# A nanobody against a bacterial transcriptional regulator, side chain by side chain

Let's begin with the surface our nanobody covers. The target, a bacterial transcriptional regulator, presents a patch of beta strands, with exposed backbone and hydrophobic side chains, bordered by helices and loops carrying charged residues.

Here is the target: MRSSQAGTAQLNETIHPTRRLAICAYLSEVVEAEFAAVRDSLRISDSSLSKHLSTLRDAGYVQLFKLADGGHSRTWVALTKEGRLAYEAHVQALRRLTKS

And here is our starting nanobody: EVQVVESGGGLVQPGGSLRLSCAASGFTFDAEDYLWGWYRQAPGNQHERVAIILQGGNTYYPDSVKGRFTISRDNAKNTGYLQMNSLKSEDTAVYYCATGTDLTGPGPNSYWGQGTQVTVSS

Backbone model:
């Protein structure tokens, strides 16, 4: 184990990877978003977005649900309260780290 | 062990009302921290979602029940509800409650009850 990280900003390992950070940033500006809208905004594949959302869901940071639209069931995603707080905390930790 | 138990089903005449309840137990969470959904299945049909409420309180309904059904929850009791008004024979089904972080389908991120029968018949 590295020395305890005492005195270092506490980065969120689940949110820190570039793709998941971008997903959280996008979702932080809306109440909910359609999967396709997030995919297109971030210009990533369906499988990549699905994997990252599963990781965020398993951490308790996003919720997923389906709505019908013209006979098709479409996936939607929203940050949880916990996810929004975790994202905000991570952004603050990054700020502290980059000022040193 | 996580458990979800529905109640409130029964036999009702067309135009009547029922209120379904969904009690969650066996884990530590507040009702507001999770999605809640109600689904139904009539014989020979696929499962249909009839209501969902998000962590933020936003609700969604299909056109078949919009204006007649209302989903709600009691955060203090870890309980979800479905108020069903102006019931029609087409609403006859087994109604299932679900809660969790991912209600896109069955899986380890959702908890489902065993169902409660609603029958609308003259």
């Amino acid at each position: 184990m590295r020395s305890s990280q005492a005195g270092t900003a506490q980065l969120n390992e689940t949110i820190h990877p570039t793709r998941r950070l971008a997903i959280c940033a996008y979702l932080s500006e809306v109440v909910e978003a359609e999967f396709a809208a997030v995919r297109d905004s971030l210009r990533i594949s369906d499988s990549s977005l699905s994997k990252h959302l599963s990781t965020l869901r398993d951490a308790g940071y996003v919720q997923l649900f389906k709505l019908a639209d013209g006979g098709h069931s479409r996936t939607w995603v929203a940050l949880t309260k916990e996810g929004r707080l975790a994202y905000e905390a991570h952004v603050q930790a990054l700020r502290r780290l980059t000022k040193s | 062990e996580v458990q979800v138990v529905e109640s409130g089903g029964g036999l009702v005449q067309p135009g009547g009302s029922l209120r379904l309840s969904c009690a969650a137990s066996g884990f530590t969470f507040d009702a507001e921290d999770y999605l809640w959904g109600w689904y139904r299945q009539a014989p020979g049909n696929q499962h249909e979602r009839v209501a969902i409420i998000l962590q933020g309180g936003n609700t969604y309904y299909p056109d078949s029940v919009k204006g007649r059904f209302t989903i709600s929850r009691d955060n203090a009791k870890n309980t979800g509800y479905l108020q069903m008004n102006s019931l029609k024979s087409e609403d006859t089904a087994v109604y299932y409650c679900a809660t969790g972080t991912d209600l896109t389908g069955p899986g380890p991120n959702s908890y489902w009850g065993q169902g409660t029968q609603v029958t609308v018949s003259s």

Every structure is a model, and every verdict on binding is computed from modeling rather than measured. Residues are numbered sequentially along each chain, without an antibody numbering scheme, and CDR1 to CDR3 are the binder's variable loops. Each mutant is built on and compared with the best design so far, which I call the template.

## Histidine in place of Leu54

Histidine at this CDR2 position is predicted to be strongly deleterious. The binder's leucine rests against Phe65 on a target strand. The mutant has no reliable pose, so I can only infer that a polar ring is a poor substitute in that hydrophobic contact.

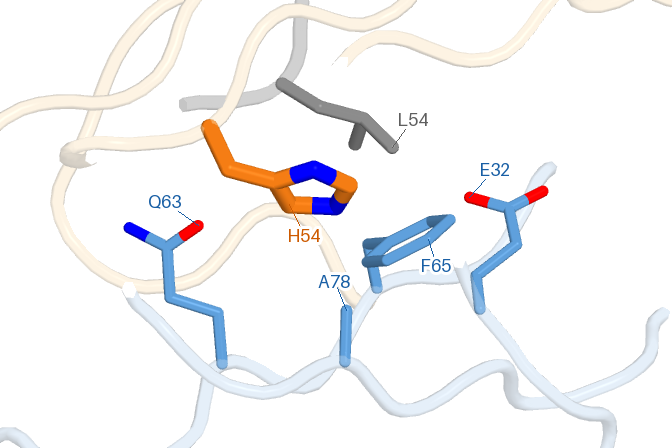
Histidine in place of Leu54 near target Gln63 and Phe65, with the old side chain gray, the new one orange and target residues blue. Throughout, dashed lines are the polar contacts of just the one model drawn; the discussion ignores those that don't recur across predictions.

## Tyrosine in place of Gln55, aspartate in place of Asn109

With tyrosine in CDR2 and aspartate in CDR3, computed binding goes down sharply. The binder's Gln55 lies against target Thr80 and Lys81, hydrogen bonding to the Lys81 backbone and Glu82, while its Asn109 touches target Arg57. Tyrosine may be too bulky, but the new contacts are uncertain and either change could be responsible.

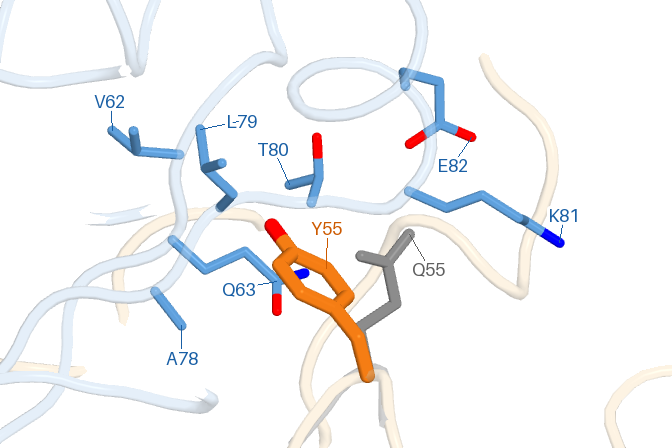
Tyrosine in place of Gln55, overlaid on the template's pose beside target Thr80, Lys81 and Glu82.

## Asparagine in place of Asp33, phenylalanine in place of Tyr60

Together, asparagine in CDR1 and phenylalanine in CDR2 are expected to hurt. Asparagine removes a negative charge near target Glu82, which sounds helpful. Phenylalanine, though, lacks the hydroxyl for tyrosine's hydrogen bond to target Glu32. That loss may dominate, although we have no dependable pose to check.

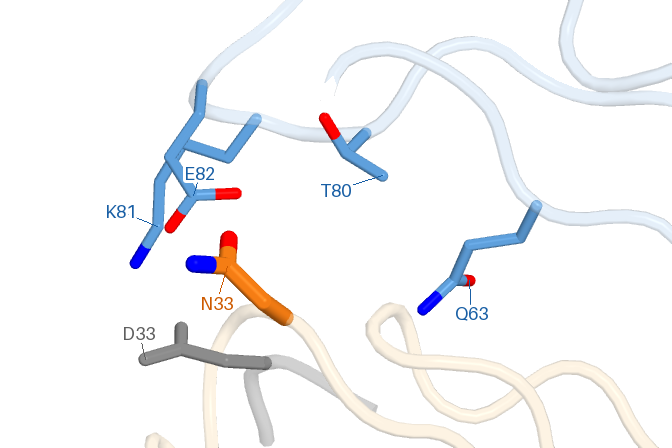
Asparagine in place of Asp33, superimposed on the template's pose near target Gln63 and Glu82.

## Glycine in place of Asn58, glutamate in place of Thr104

This glycine and glutamate pair is predicted to be very deleterious. In the template, CDR2's Asn58 hydrogen bonds to target Glu32, and CDR3's Thr104 lies along target Leu64, Phe65 and Lys66. The mutant's placement is unclear, but glycine gives up a bonding side chain, and glutamate may push a charge against hydrophobic surface.

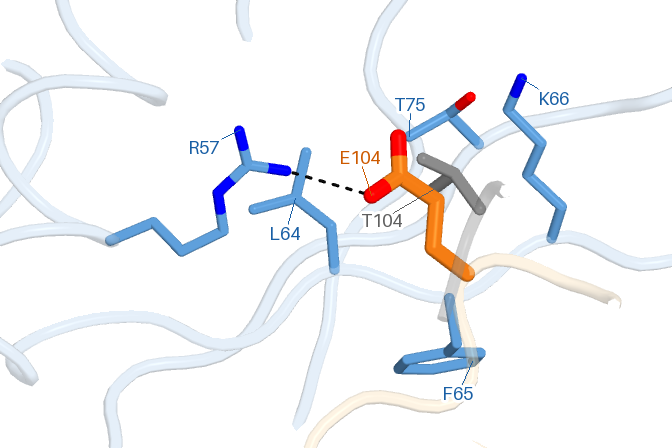
Glutamate in place of Thr104, with target Leu64, Phe65 and Lys66.

## Alanine in place of Gly100

Alanine here in CDR3 sends computed binding far down. The glycine only grazes target Gln63, and the mutant cannot be placed reliably, so contacts don't explain this. Perhaps the loop needs a backbone shape, or a tight fit, that only glycine allows.

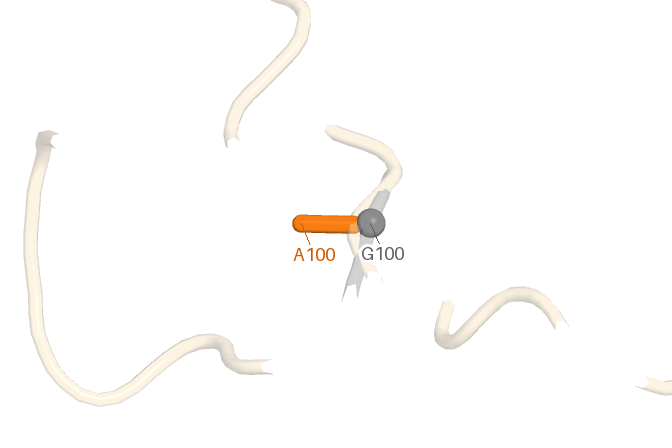
Alanine in place of Gly100, overlaid on the template's pose, with no target residue near enough to draw.

## Methionine in place of Gln55, leucine in place of Tyr60

Methionine and leucine, both in CDR2, are predicted to be deleterious. The binder's Tyr60 leans on target Phe65 and Leu67 while bonding to Glu32, and its Gln55 makes polar contacts around target Lys81. No trustworthy pose emerges, but both replacements are hydrophobic, so lost hydrogen bonds are a plausible cost.

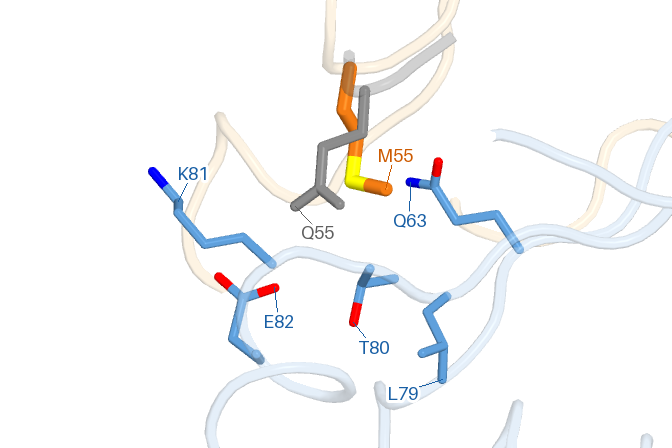
Methionine in place of Gln55, laid onto the template's pose near target Thr80, Lys81 and Glu82.

## Tryptophan in place of Ile52, phenylalanine in place of Asn109

Computed binding goes down with tryptophan and phenylalanine at these sites. CDR2's Ile52 already touches target Phe65, and CDR3's Asn109 meets target Arg57. Aromatic rings can stack on such partners, but they need room. With the mutant's geometry unresolved, crowding is only my guess.

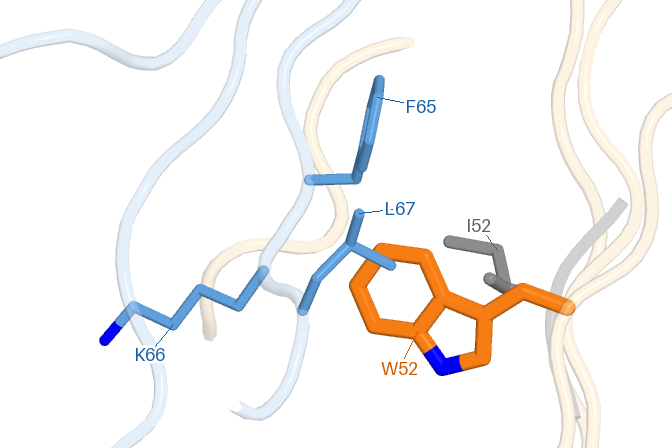
Tryptophan in place of Ile52, beside target Phe65, Lys66 and Leu67.

## Tyrosine in place of Ile52

Tyrosine alone at this CDR2 site is expected to hurt. Its contacts are uncertain, but this time we can assign the loss to one position. Both aromatic substitutions fit the idea that the space beside target Phe65 suits a compact aliphatic side chain.

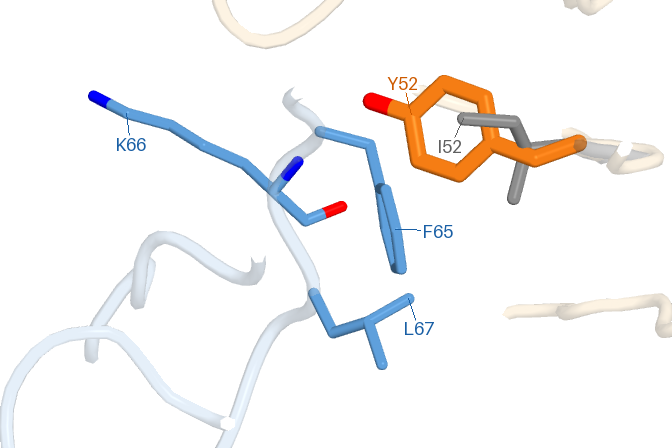
Tyrosine in place of Ile52, superimposed on the template's pose by target Phe65, Lys66 and Leu67.

## Arginine in place of Gln55

Arginine here in CDR2 is predicted to be deleterious. You might expect glutamine's hydrogen bond with target Glu82 to become a salt bridge, yet no convincing pose appears. Target Lys81 is also close, and a long, positive side chain may fit poorly beside it.

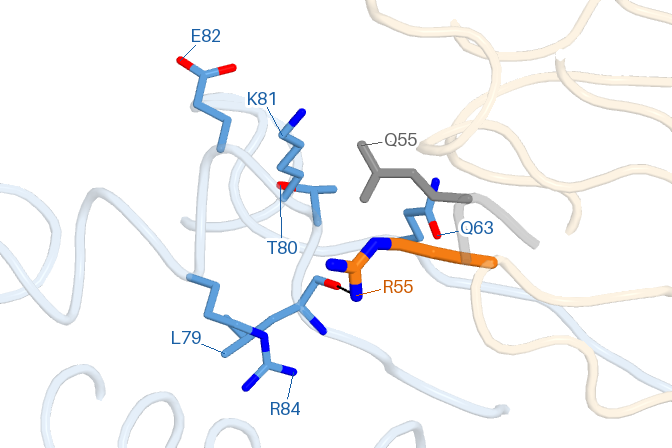
Arginine in place of Gln55, among target Thr80, Lys81, Glu82 and Arg84.

## Asparagine in place of Asp33, glutamine in place of Gly56

With asparagine in CDR1 and glutamine in CDR2, computed binding goes up sharply. The binder sheds a negative charge near target Glu82, and its new Asn33 makes a backbone hydrogen bond to target Gln63. Where glycine has no lasting contact, glutamine reaches the backbone of target Leu79 with a hydrogen bond. The binder's Asn58 also settles against target Val31.

Less repulsion and added contact may both contribute, since neither change is tested alone. We carry both forward as the new template.

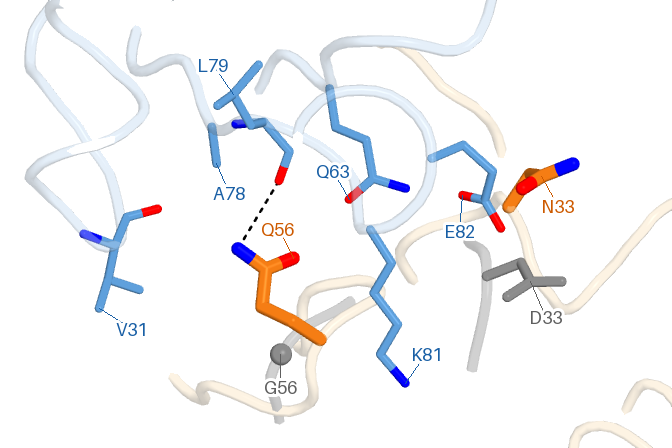
Asparagine in place of Asp33 and glutamine in place of Gly56, with target Val31, Gln63, Leu79 and Glu82.

## Threonine in place of Tyr34, arginine in place of Asn58

Threonine in CDR1 with arginine in CDR2 is expected to hurt. Arginine keeps the contact with target Val31 and adds a salt bridge to Glu32. However, threonine loses tyrosine's light touch on target Gln63, and the binder's Asn33 loses its backbone bond to that residue. The salt bridge apparently doesn't make up for a disturbed CDR1.

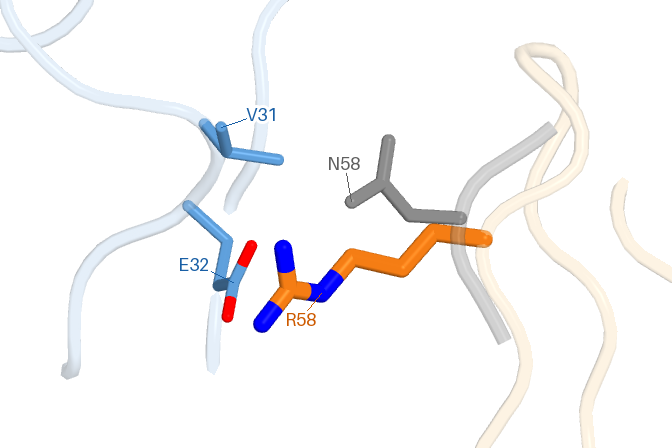
Arginine in place of Asn58, next to target Val31 and Glu32.

## Phenylalanine in place of Asn58, glycine in place of Thr101

Phenylalanine in CDR2 plus glycine in CDR3 is predicted to be strongly deleterious. Phenylalanine still touches target Val31. Glycine keeps the backbone hydrogen bond with target Leu64 but gives up threonine's contact with Arg57. That seems little for so large a drop; a floppier loop or an exposed ring may add to it.

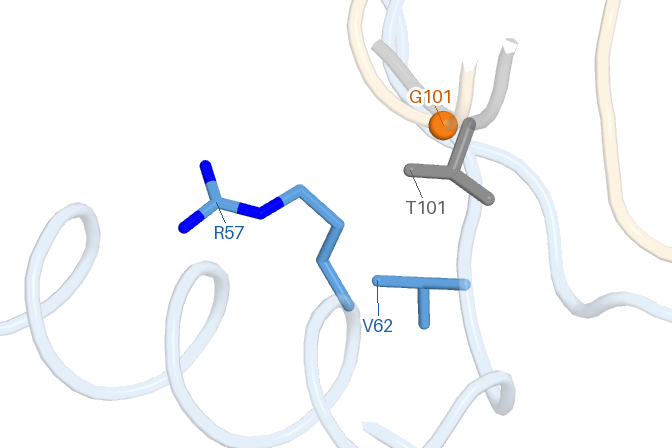
Glycine in place of Thr101, near target Arg57 and Val62.

## Arginine in place of Gln55, glutamate in place of Thr101

Computed binding falls steeply with this arginine and glutamate. The binder's Thr101 sits against target Arg57, so an acid looks attractive there, but the mutant finds no reliable pose. Arginine alone is predicted to hurt on the earlier template, and glutamate evidently offers no rescue.

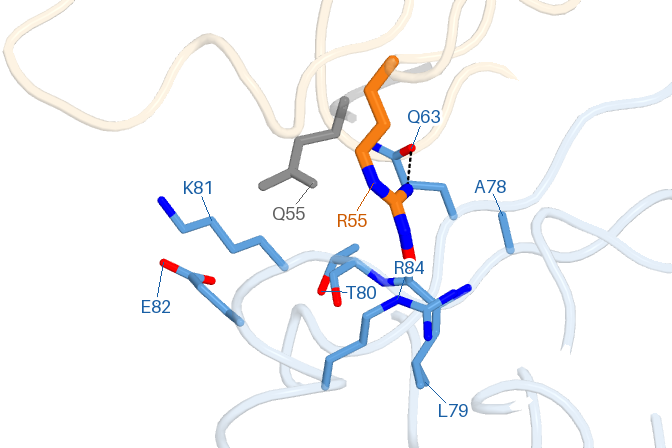
Arginine in place of Gln55, with target Gln63, Lys81, Glu82 and Arg84.

## Valine in place of Thr101

Valine at this CDR3 site is predicted to be deleterious. It preserves both the contact with target Arg57 and the backbone bond with target Leu64, so the contacts leave the loss unexplained. Valine swaps a hydroxyl for a methyl at nearly the same size, which suggests the hydroxyl matters.

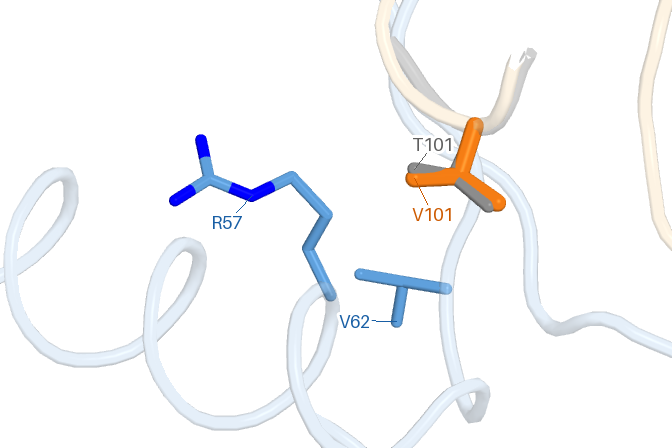
Valine in place of Thr101, beside target Arg57 and Val62.

## Aspartate in place of Gln55

Aspartate at this CDR2 site is predicted to be beneficial. It gives up glutamine's hydrogen bond to target Glu82 and its packing against Lys81. It retains the backbone bond to target Gln63, the Thr80 contact and the bond to the Lys81 backbone, and it gains packing and further hydrogen bonding with Gln63.

My reading is that a short hydrogen-bond acceptor fits this corner better than the longer residues we have seen. This mutant becomes the template.

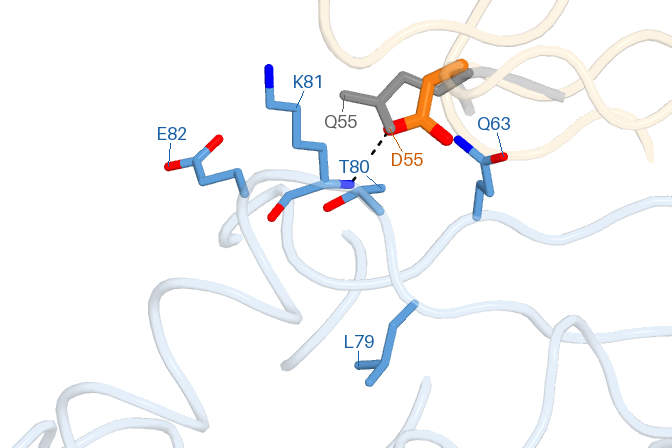
Aspartate in place of Gln55, among target Gln63, Thr80, Lys81 and Glu82.

## Isoleucine in place of Thr101, lysine in place of Asp102

Isoleucine and lysine, side by side in CDR3, are expected to hurt badly. The template's Thr101 pairs its backbone with target Leu64, and its Asp102 forms a salt bridge with target Arg57. Lysine would turn that attraction into repulsion, and isoleucine, like valine, lacks the hydroxyl. Both are suspects, though the mutant's pose is uncertain.

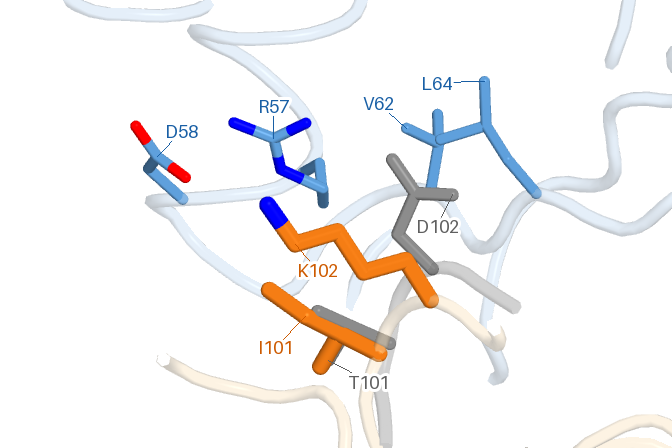
Isoleucine in place of Thr101 and lysine in place of Asp102, overlaid on the template's pose near target Arg57 and Leu64.

## Tyrosine in place of Leu54

Tyrosine here in CDR2 takes computed binding a long way down. In this template, the leucine nestles against target Gln63 and Phe65. As with histidine, no dependable pose results, suggesting that the site favors leucine's aliphatic shape over a flat ring with a polar group.

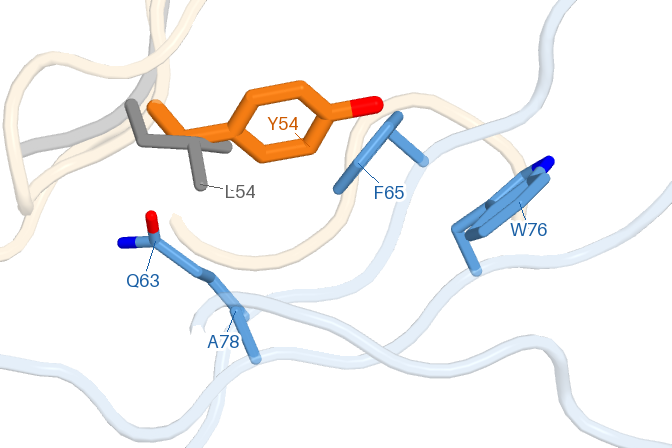
Tyrosine in place of Leu54, laid onto the template's pose beside target Gln63, Phe65 and Ala78.

## Asparagine, aspartate and glutamine in place of Asp33, Gln55 and Gly56

The best design overall carries these three changes, and its predicted binding is far better than that of the start. The modeled interface is only moderately confident, so treat the details cautiously.

Here is its sequence: EVQVVESGGGLVQPGGSLRLSCAASGFTFDAENYLWGWYRQAPGNQHERVAIILDQGNTYYPDSVKGRFTISRDNAKNTGYLQMNSLKSEDTAVYYCATGTDLTGPGPNSYWGQGTQVTVSS

In this model, the binder's Asn33 also hydrogen bonds to target Glu82, and its Gln56 now rests against target Lys81 rather than bonding to Leu79. The binder's Asp30 leaves a like charge near target Glu82.

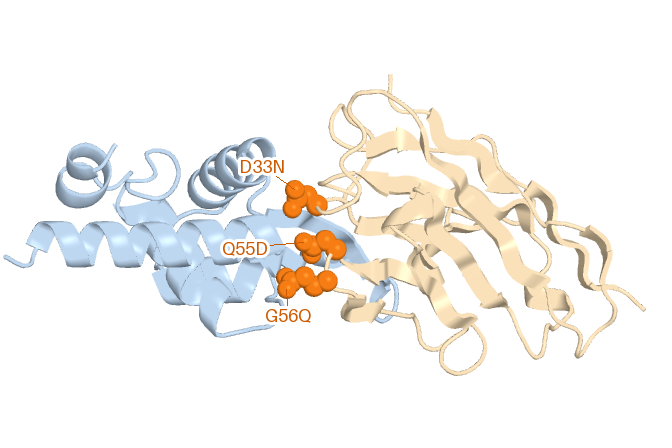
The whole final complex, with the target pale blue, the binder pale orange and side chains that differ from the start as orange spheres.

## What this target wants from a binder

Along the target's strands, the predictions favor backbone pairing and aliphatic packing. The binder's Thr101 and Leu103 bond to the backbone of target Leu64, with its Thr104 lying alongside. Near target Phe65, the binder's Ile52 and Leu54 outrank every ring tried.

Around that center, they favor well-placed polar groups. The binder's Asp102 pairs with target Arg57, and its Tyr60 bonds to target Glu32, though neither is changed alone. Binder position 55 does best with a short acceptor, aspartate, between target Gln63 and Lys81. Neutral amides at binder positions 33 and 56 are favored as a pair.

The predictions argue against rings at binder positions 52 and 54, long or bulky side chains at 55 and, more tentatively, a positive charge at 102. They also favor leaving the binder's Gly100 and Thr101 alone, since even an added methyl or a lost hydroxyl there lowers computed binding.